How does a small protein hold on to a surface that is part helix and part strand, with greasy side chains lying among charged ones? Nonpolar groups need to be covered, while any charge or backbone amide taken out of water needs a new partner. That was the problem posed by our target, a SprT-like domain-containing protein from Porphyromonas sp. KLE 1280.

The target sequence: MYKKLGSVGDLLQILQEGFVGGKNSKGDLKLVLAHLSPQRPFTITLGETTPRGRLITVTFDVIFMKHLHEARLAATVLHEMVHAWVWLQRNTLSEKELKKKYPDLVPRFGHEGFMRYKEKFIDVLFSLYGSELTKDQCEALFWEGVEQSEPWIKLQDSLKVKFQELSKGIKNRQ

The starting minibinder, 66 residues long: SAAELMQRVAHKVFGALARMSARERGNPDRPFKNTVRITKVPSDVPGGEKYEYDPPVRYLTPEELQ

Predicted structure:
Amino acid sequence: MYKKLGSVGDLLQILQEGFVGGKNSKGDLKLVLAHLSPQRPFTITLGETTPRGRLITVTFDVIFMKHLHEARLAATVLHEMVHAWVWLQRNTLSEKELKKKYPDLVPRFGHEGFMRYKEKFIDVLFSLYGSELTKDQCEALFWEGVEQSEPWIKLQDSLKVKFQELSKGIKNRQ
Amino acid sequence: SAAELMQRVAHKVFGALARMSARERGNPDRPFKNTVRITKVPSDVPGGEKYEYDPPVRYLTPEELQ
């Protein structure tokens, strides 16, 4: 299913070619820090990616972010960048091109494309926070944002418990 | 402040992405320009805060490396 890994260059390229305000921009990226309302009772929304035509706005929560471990903030940044990358592919490629190049993005159940970046996501977090967190804890932060995805749902129950406990063990700020 | 914290985190993440991209292209020591600026703007939520950020990092061109 997830045989081809996404390159970090593709992710960064979206930031430089599609969203950095250059002459050849395919779209506009706006980063916003604001109060985010909960989308559901008893949930916390740390980040949100909202496309409107050529503009993709990534909003990060201002209320809870100062209370979180810095690695969770970094994980949220990475999570929303993957969303922005997915939206840009879906908005700029024809249906035929999308199916050929990124068939895993054709379904629209939610969080498609994240498995392409799982290992890179973990590697980035570990490169930044490896003095405080294990690789397994960094992986737990990847899964924390995608617990509604089909790959999470299909994990063995023992692995779900493992990652949930690892995530809980990452201490937040006072 | 929350804005200063997020600016610092964004700089770290985009820098790590840039370094990893350089390694994938076989040039691990290539410098990058990490410019993320924030500006406080009016919030639609009463009592809330809102900030907008300038675009993220890019690699320097050979001309900029001179």
């Amino acid at each position: 299913m997830y045989k081809k890994l996404g390159s970090v260059g593709d992710l960064l390229q979206i930031l430089q070619e599609g969203f950095v305000g250059g002459k050849n921009s395919k779209g506009d990226l706006k980063l916003v820090l604001a109060h985010l309302s909960p989308q559901r009772p008893f949930t916390i929304t740390l980040g949100e990616t909202t496309p409107r035509g050529r503009l993709i706005t990534v909003t990060f929560d201002v209320i809870f972010m100062k209370h979180l471990h810095e690695a969770r903030l970094a994980a949220t940044v990475l999570h929303e960048m993957v969303h922005a990358w997915v939206w840009l592919q879906r908005n700029t490629l024809s249906e035929k091109e999308l199916k050929k190049k990124y068939p895993d993005l054709v379904p629209r159940f939610g969080h498609e494309g994240f498995m392409r970046y799982k290992e890179k996501f973990i590697d980035v977090l570990f490169s930044l926070y490896g003095s405080e967190l294990t690789k397994d804890q960094c992986e737990a932060l990847f899964w924390e944002g995608v617990e509604q995805s089909e790959p999470w749902i299909k994990l063995q129950d023992s692995l779900k418990v493992k990652f949930q406990e690892l995530s809980k063990g990452i201490k937040n700020r006072q | 402040s929350a804005a200063e914290l997020m600016q610092r985190v964004a700089h770290k993440v985009f820098g790590a992405l840039a370094r990893m991209s350089a390694r994938e292209r076989g040039n691990p020591d290539r410098p990058f320009k990490n410019t993320v600026r924030i500006t406080k703007v009016p919030s639609d939520v009463p009592g809330g805060e809102k900030y907008e950020y300038d675009p993220p990092v890019r690699y320097l061109t050979p001309e900029e490396l001179q």

The binder laid its first helix against the target's helices and paired its second strand with a target strand. Every structure here was computed, and every effect on binding was inferred from those models, with nothing measured. Each variant was compared with the parent sequence, meaning the best design up to that point.

## Variant 1: V13M/E52F

In terms of binding the target, V13M/E52F presumably made the binder far inferior to the parent sequence. No reliable complex emerged. The binder's helical V13 had nestled against target A74, V77 and L78, and its strand residue E52 had formed a salt bridge with target K30. Methionine may have been too long, and phenylalanine could not pair with a charge, but the effects were inseparable.

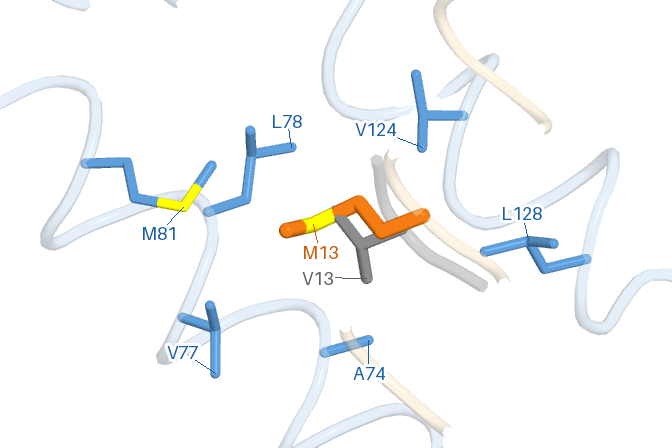
V13M near target A74, V77 and L78, with the old side chain gray, the new one orange and target residues blue. The close-ups each come from a single predicted structure, whose polar contacts are dashed; the discussion ignores those that don't recur across predictions.

## Variant 2: M20V/K50A

The binder with M20V/K50A was a much weaker predicted hit, with no dependable placement. Its M20 had reached from the helix to target V8, K120, D123 and V124, while K50 had lain across target V32 and A34. Both replacements were shorter, so lost packing was a plausible cause.

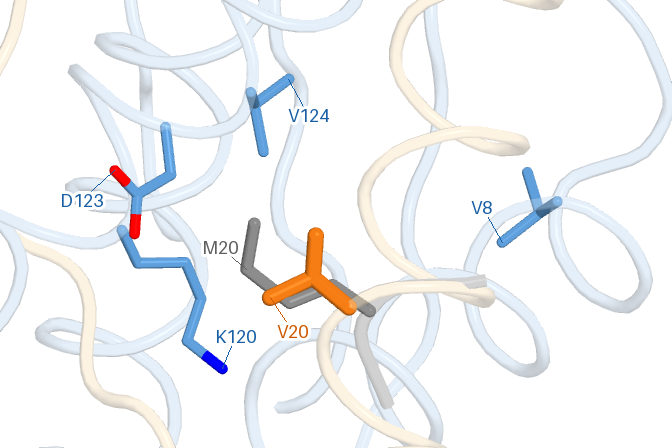
M20V with target V8, K120, D123 and V124.

## Variant 3: A16P/V45A

Per the model, A16P/V45A probably impaired recognition severely, leaving the pose uncertain. Binder A16 had rested on target L128 from within the helix, where proline lacks the amide hydrogen needed to continue the backbone hydrogen bonds. That made it the likelier suspect, since loop residue V45 had only grazed target H35.

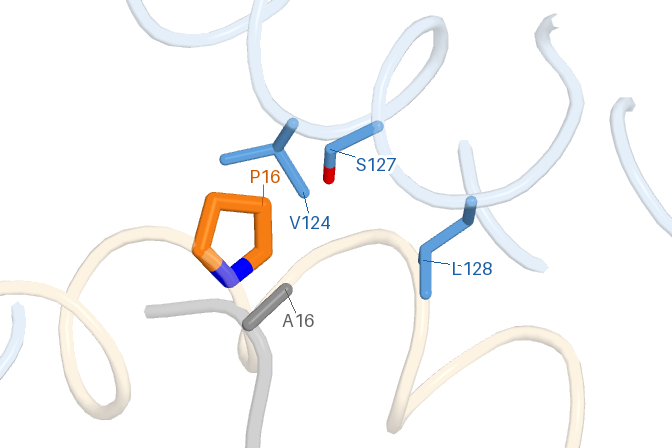
A16P, laid onto the earlier design's pose, with target V124, S127 and L128.

## Variant 4: A3D/V9I

As a result of A3D/V9I, much predicted affinity was lost, and the binder found no convincing pose. Its V9 had fitted against target E70, L73 and A74, perhaps too snugly to accept another carbon. Aspartate also put a charge where binder A3 had brushed target L33, so either mutation could have been responsible.

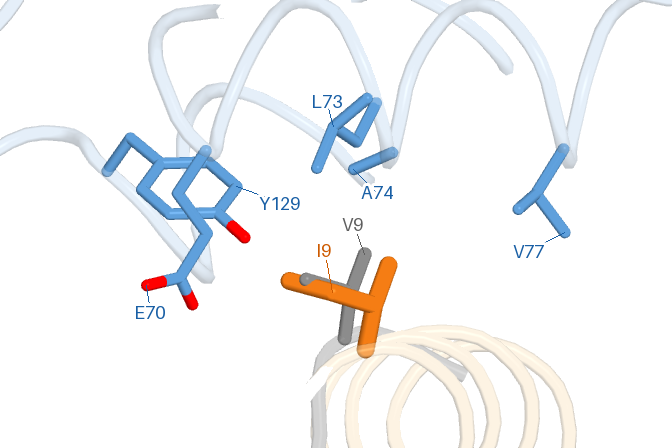
V9I with target E70, L73, A74 and V77.

## Variant 5: Q7L/V45N

Q7L/V45N presumably left the binder inferior to its parent. Helix position 7 made no persistent contact with either side chain. In the loop, N45 hydrogen-bonded to the backbone of target H35, which valine had only skimmed, but binder L5 lost its packing on target R173. A new hydrogen bond need not pay off, since it replaces bonds to water.

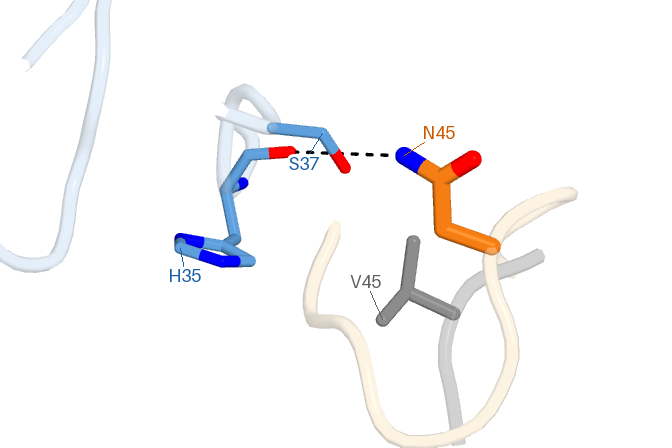
V45N beside target H35 and S37.

## Variant 6: M6W/R19E

M6W/R19E gave a weaker predicted hit. Binder M6 had packed against target F60, M65 and V77. Tryptophan kept those, added target L33, L73 and T76, and hydrogen-bonded to the backbone of target D61. However, the pose shifted, suggesting that the large ring fitted only by moving the binder. E19 also gave up arginine's faint touch on target L128.

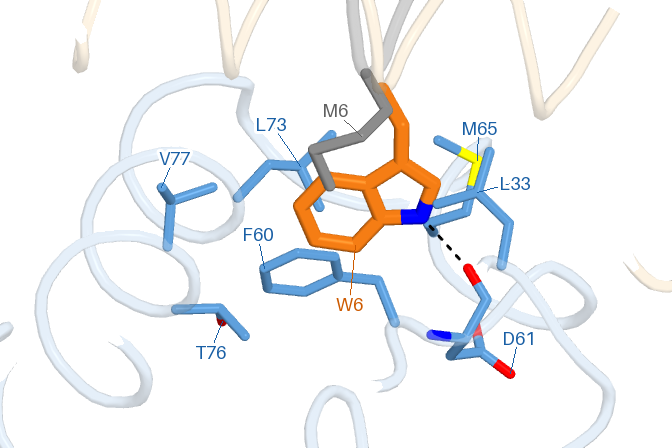
M6W among target L33, F60, D61, M65, L73, T76 and V77.

## Variant 7: R8F/Y51K

According to the model, R8F/Y51K probably left recognition intact. F8 removed a positive charge near target R173 and hardly touched target E70. Binder Y51 had paired its backbone with target L33; in a shifted pose, K51 paired instead with target L46 and G47 and hydrogen-bonded to target T76. Binder K50 lost its packing, while V36 and I38 found target L31. This different arrangement offered no advantage, and the parent stayed.

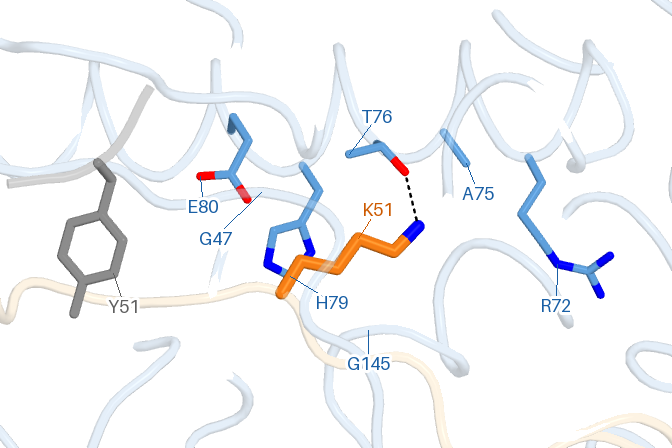
Y51K, with the old binder laid onto the new pose, near target G47, T76, H79 and G145.

## Variant 8: L17K/Y51E

With L17K/Y51E, predicted affinity fell sharply, and no trustworthy complex formed. Binder L17 had sat among target V8, L12 and L78, and Y51 had packed on target L33. Both mutations brought charge to nonpolar surfaces, where shedding water would probably have been costly.

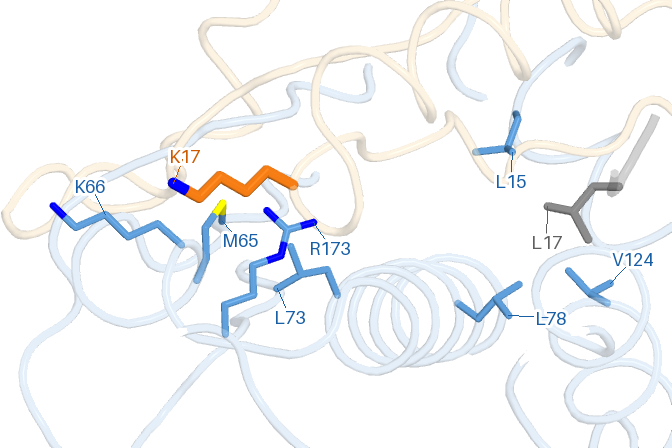
L17K, laid onto the earlier design's pose, with target residues including L15, L78 and V124.

## Variant 9: K50R/Y59F

For binding, K50R/Y59F presumably put the binder on par with the parent, which was retained. R50 covered target V32 and A34 as lysine had, though near the like charge of target K30. In the loop, F59 kept tyrosine's contact with target L12 and added L15, while binder L17 and M20 slipped off target V8. These small changes may have cancelled.

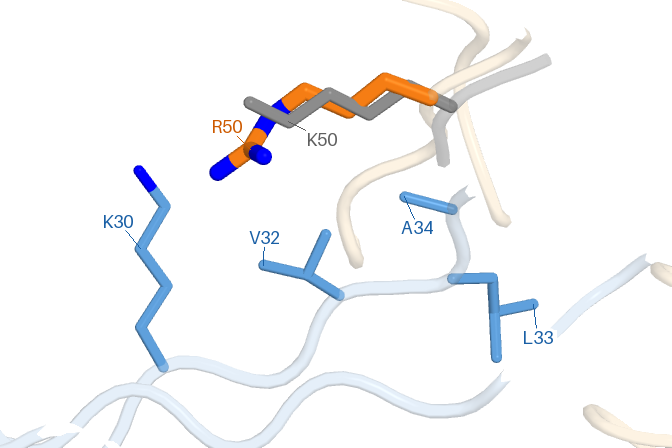
K50R with target K30, V32, L33 and A34.

## Variant 10: A10F/K50R

The binder with A10F/K50R was a far stronger predicted hit and became the parent sequence. Its A10 had made no lasting contact, whereas F10 reached from the helix to target L31, F60 and V77. R50 again lay on target V32 and A34. Because K50R had just appeared in a neutral pair, filling a hydrophobic gap with phenylalanine was the likelier explanation, although A10F was never tried alone.

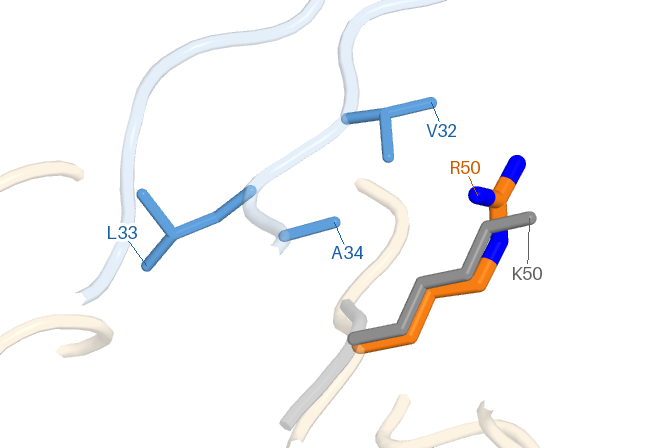
K50R against target V32, L33 and A34.

## Variant 11: A16G/E49P

Per the model, A16G/E49P probably did great harm to recognition. Glycine lost binder A16's contact with target L128, and it also tends to loosen helices. In the loop, P49 still brushed target L33 and A34 but lost glutamate's light touches on H35 and V62. Both substitutions at position 16 had now been poor helix formers, though each came with a second mutation.

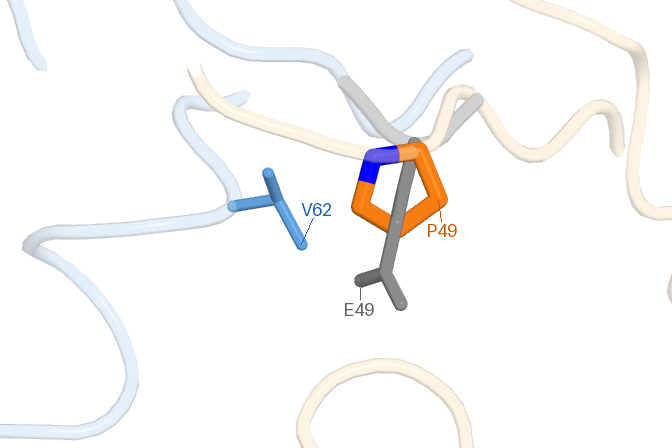
E49P with target V62.

## Variant 12: Y53F/P55V

As a result of Y53F/P55V, predicted affinity was gained, and both mutations were carried forward. Binder F53 preserved the backbone bond to target L31 and the packing on L31 and L33, and added target V32. Dropping the hydroxyl may have suited that nonpolar strand. Loop residue V55 lost proline's contact with target F19 and only skimmed L15 and L31. Elsewhere, binder R8 gained a salt bridge with target E70, which may also have contributed.

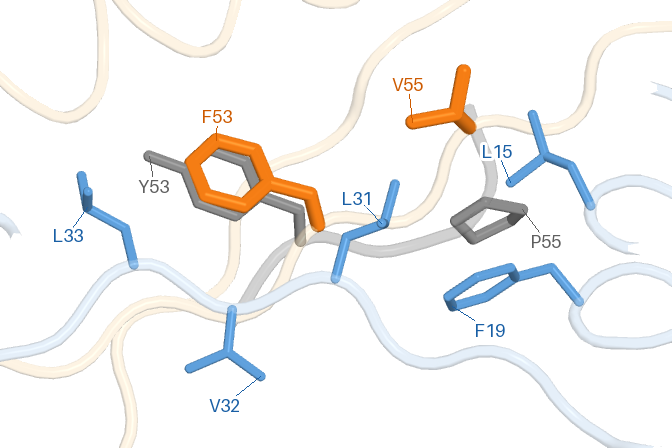
Y53F/P55V with target L15, F19, L31, V32 and L33.

## Variant 13: A2V/E49N

A2V/E49N presumably bound about as well as the parent and was not kept. At the start of the helix, V2 packed on target L33, M65 and K66, where alanine had made only glancing contacts. N49 stayed as loosely engaged around target H35 as glutamate had been. Extra contact at this edge apparently counted for little.

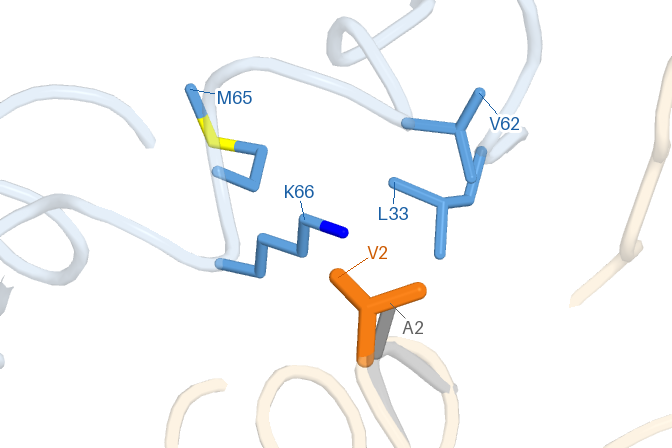
A2V with target L33, V62, M65 and K66.

## Variant 14: L17F/P56I

L17F/P56I gave a comparable predicted hit, so the parent stood. Binder F17 kept target V8 and L78 and exchanged L12 for L11, L15 and V124. Loop position 56 merely swapped a faint contact with target V20 for one with F19. The patch around position 17 seemed to accept a larger hydrophobic group without rewarding it.

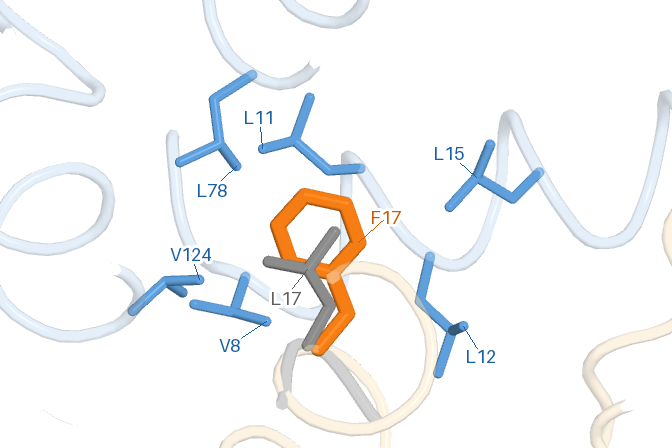
L17F among target V8, L11, L12, L15, L78 and V124.

## Variant 15: A2E/Y59F

In the model, A2E/Y59F probably enhanced recognition, and this became the parent sequence. Binder E2 packed against target K66, a complementary charge, though no salt bridge appeared. F59 traded a slight touch on target L12 for one on Q16. Meanwhile, binder V45 gained packing on target L36, and E49 formed a backbone hydrogen bond with target H35. That closer loop may have mattered, but how either mutation produced it was unclear.

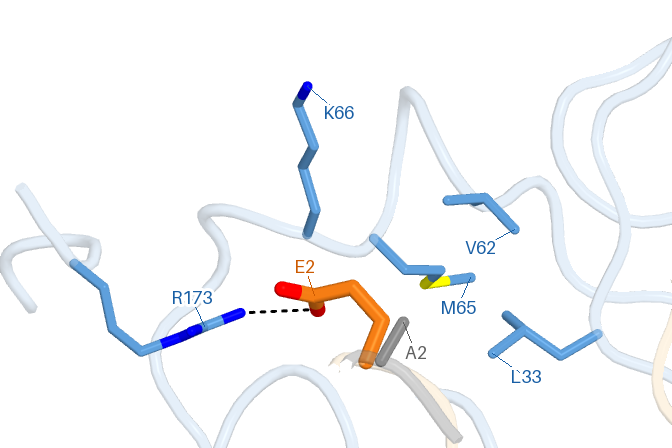
A2E with target L33, V62, M65, K66 and R173.

## Variant 16: A18V/V45A

With A18V/V45A, predicted affinity was lost. Binder V18 packed on target L12, which alanine had scarcely reached. But A45 gave up valine's hold on target H35 and L36, and binder E49 lost its packing and a hydrogen bond at target H35. A loosened loop could explain this, as could valine's modest helix propensity at position 18.

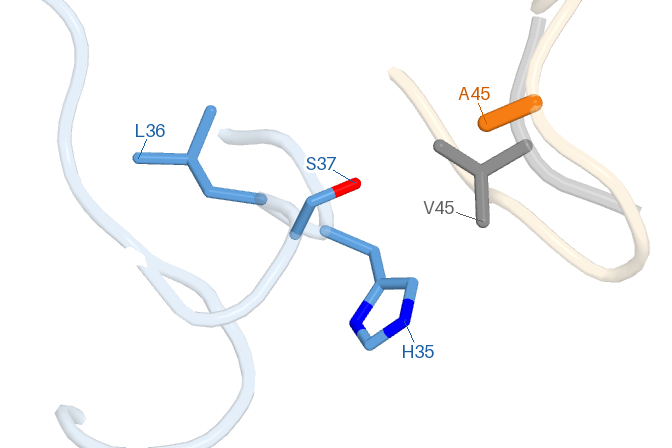
V45A near target H35, L36 and S37.

## Variant 17: F10W/K12N

In terms of binding, F10W/K12N presumably made the binder inferior to its parent. W10 reached the same target L31, F60 and V77 as phenylalanine, while binder F53 lost target V32. N12 still touched target L128 but could not replace lysine's salt bridge with target E70. Crowding, the missing charge pair or both may have been the cost.

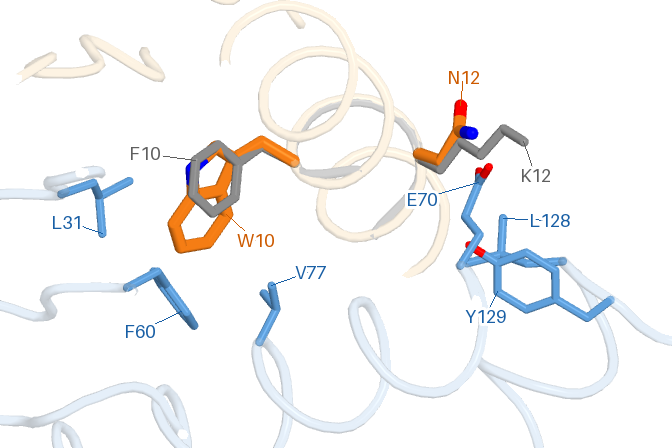
F10W/K12N with target L31, F60, E70, V77 and L128.

## Variant 18: L17Q/Y51R

The binder with L17Q/Y51R was a far weaker predicted hit and could not be placed reliably. Glutamine brought a polar amide to leucine's site among target V8, L12 and L78, and arginine replaced the ring on target L33. Since lysine at position 51 had been tolerated in another pose, and phenylalanine at 17 in this one, polarity at 17 was the stronger suspect.

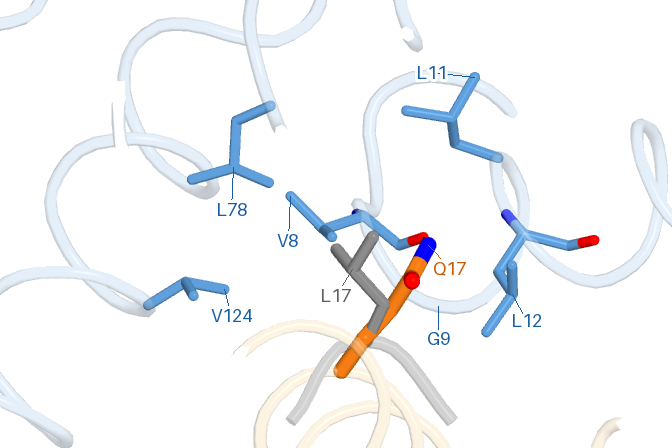
L17Q with target V8, L11, L12 and L78.

## What the target wants

The best design overall was variant 15, carrying A2E/A10F/K50R/Y53F/P55V/Y59F. It had a confidently modelled interface and was predicted to bind far better than the start.

Its sequence: SEAELMQRVFHKVFGALARMSARERGNPDRPFKNTVRITKVPSDVPGGERYEFDVPVRFLTPEELQ

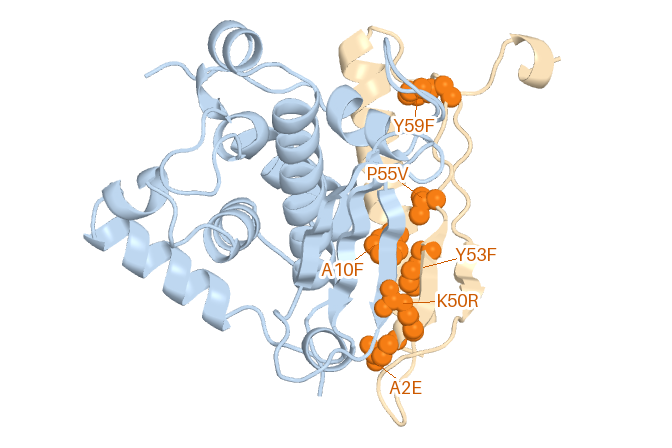
The whole final complex, with the target pale blue, the binder pale orange and side chains differing from the start as orange spheres.

The predictions favored a hydrophobic helix face of well-matched sizes. On the binder, that meant methionine at 6 and 20, valine at 9 and 13, alanine at 16, and leucine or phenylalanine at 17. It also meant phenylalanine at 10, against target L31, F60 and V77, beside the unchanged F14. Around this face they favored complementary charges: binder R8 and K12 with target E70, E24 with target K120, E52 with target K30, and E2 near target K66.

Along the strand, they favored backbone pairing of binder Y51 and F53 with target L33 and L31, a long side chain at 50 over target V32 and A34, and V45 holding the loop against target H35 and L36.

Variants fared worse in the models when they carried polar groups at 17, proline or glycine at 16, tryptophan at 6 or 10, larger residues at 9 or 13, or shorter ones at 20 and 50. Because mutations always came in pairs, each of these warnings remained an inference.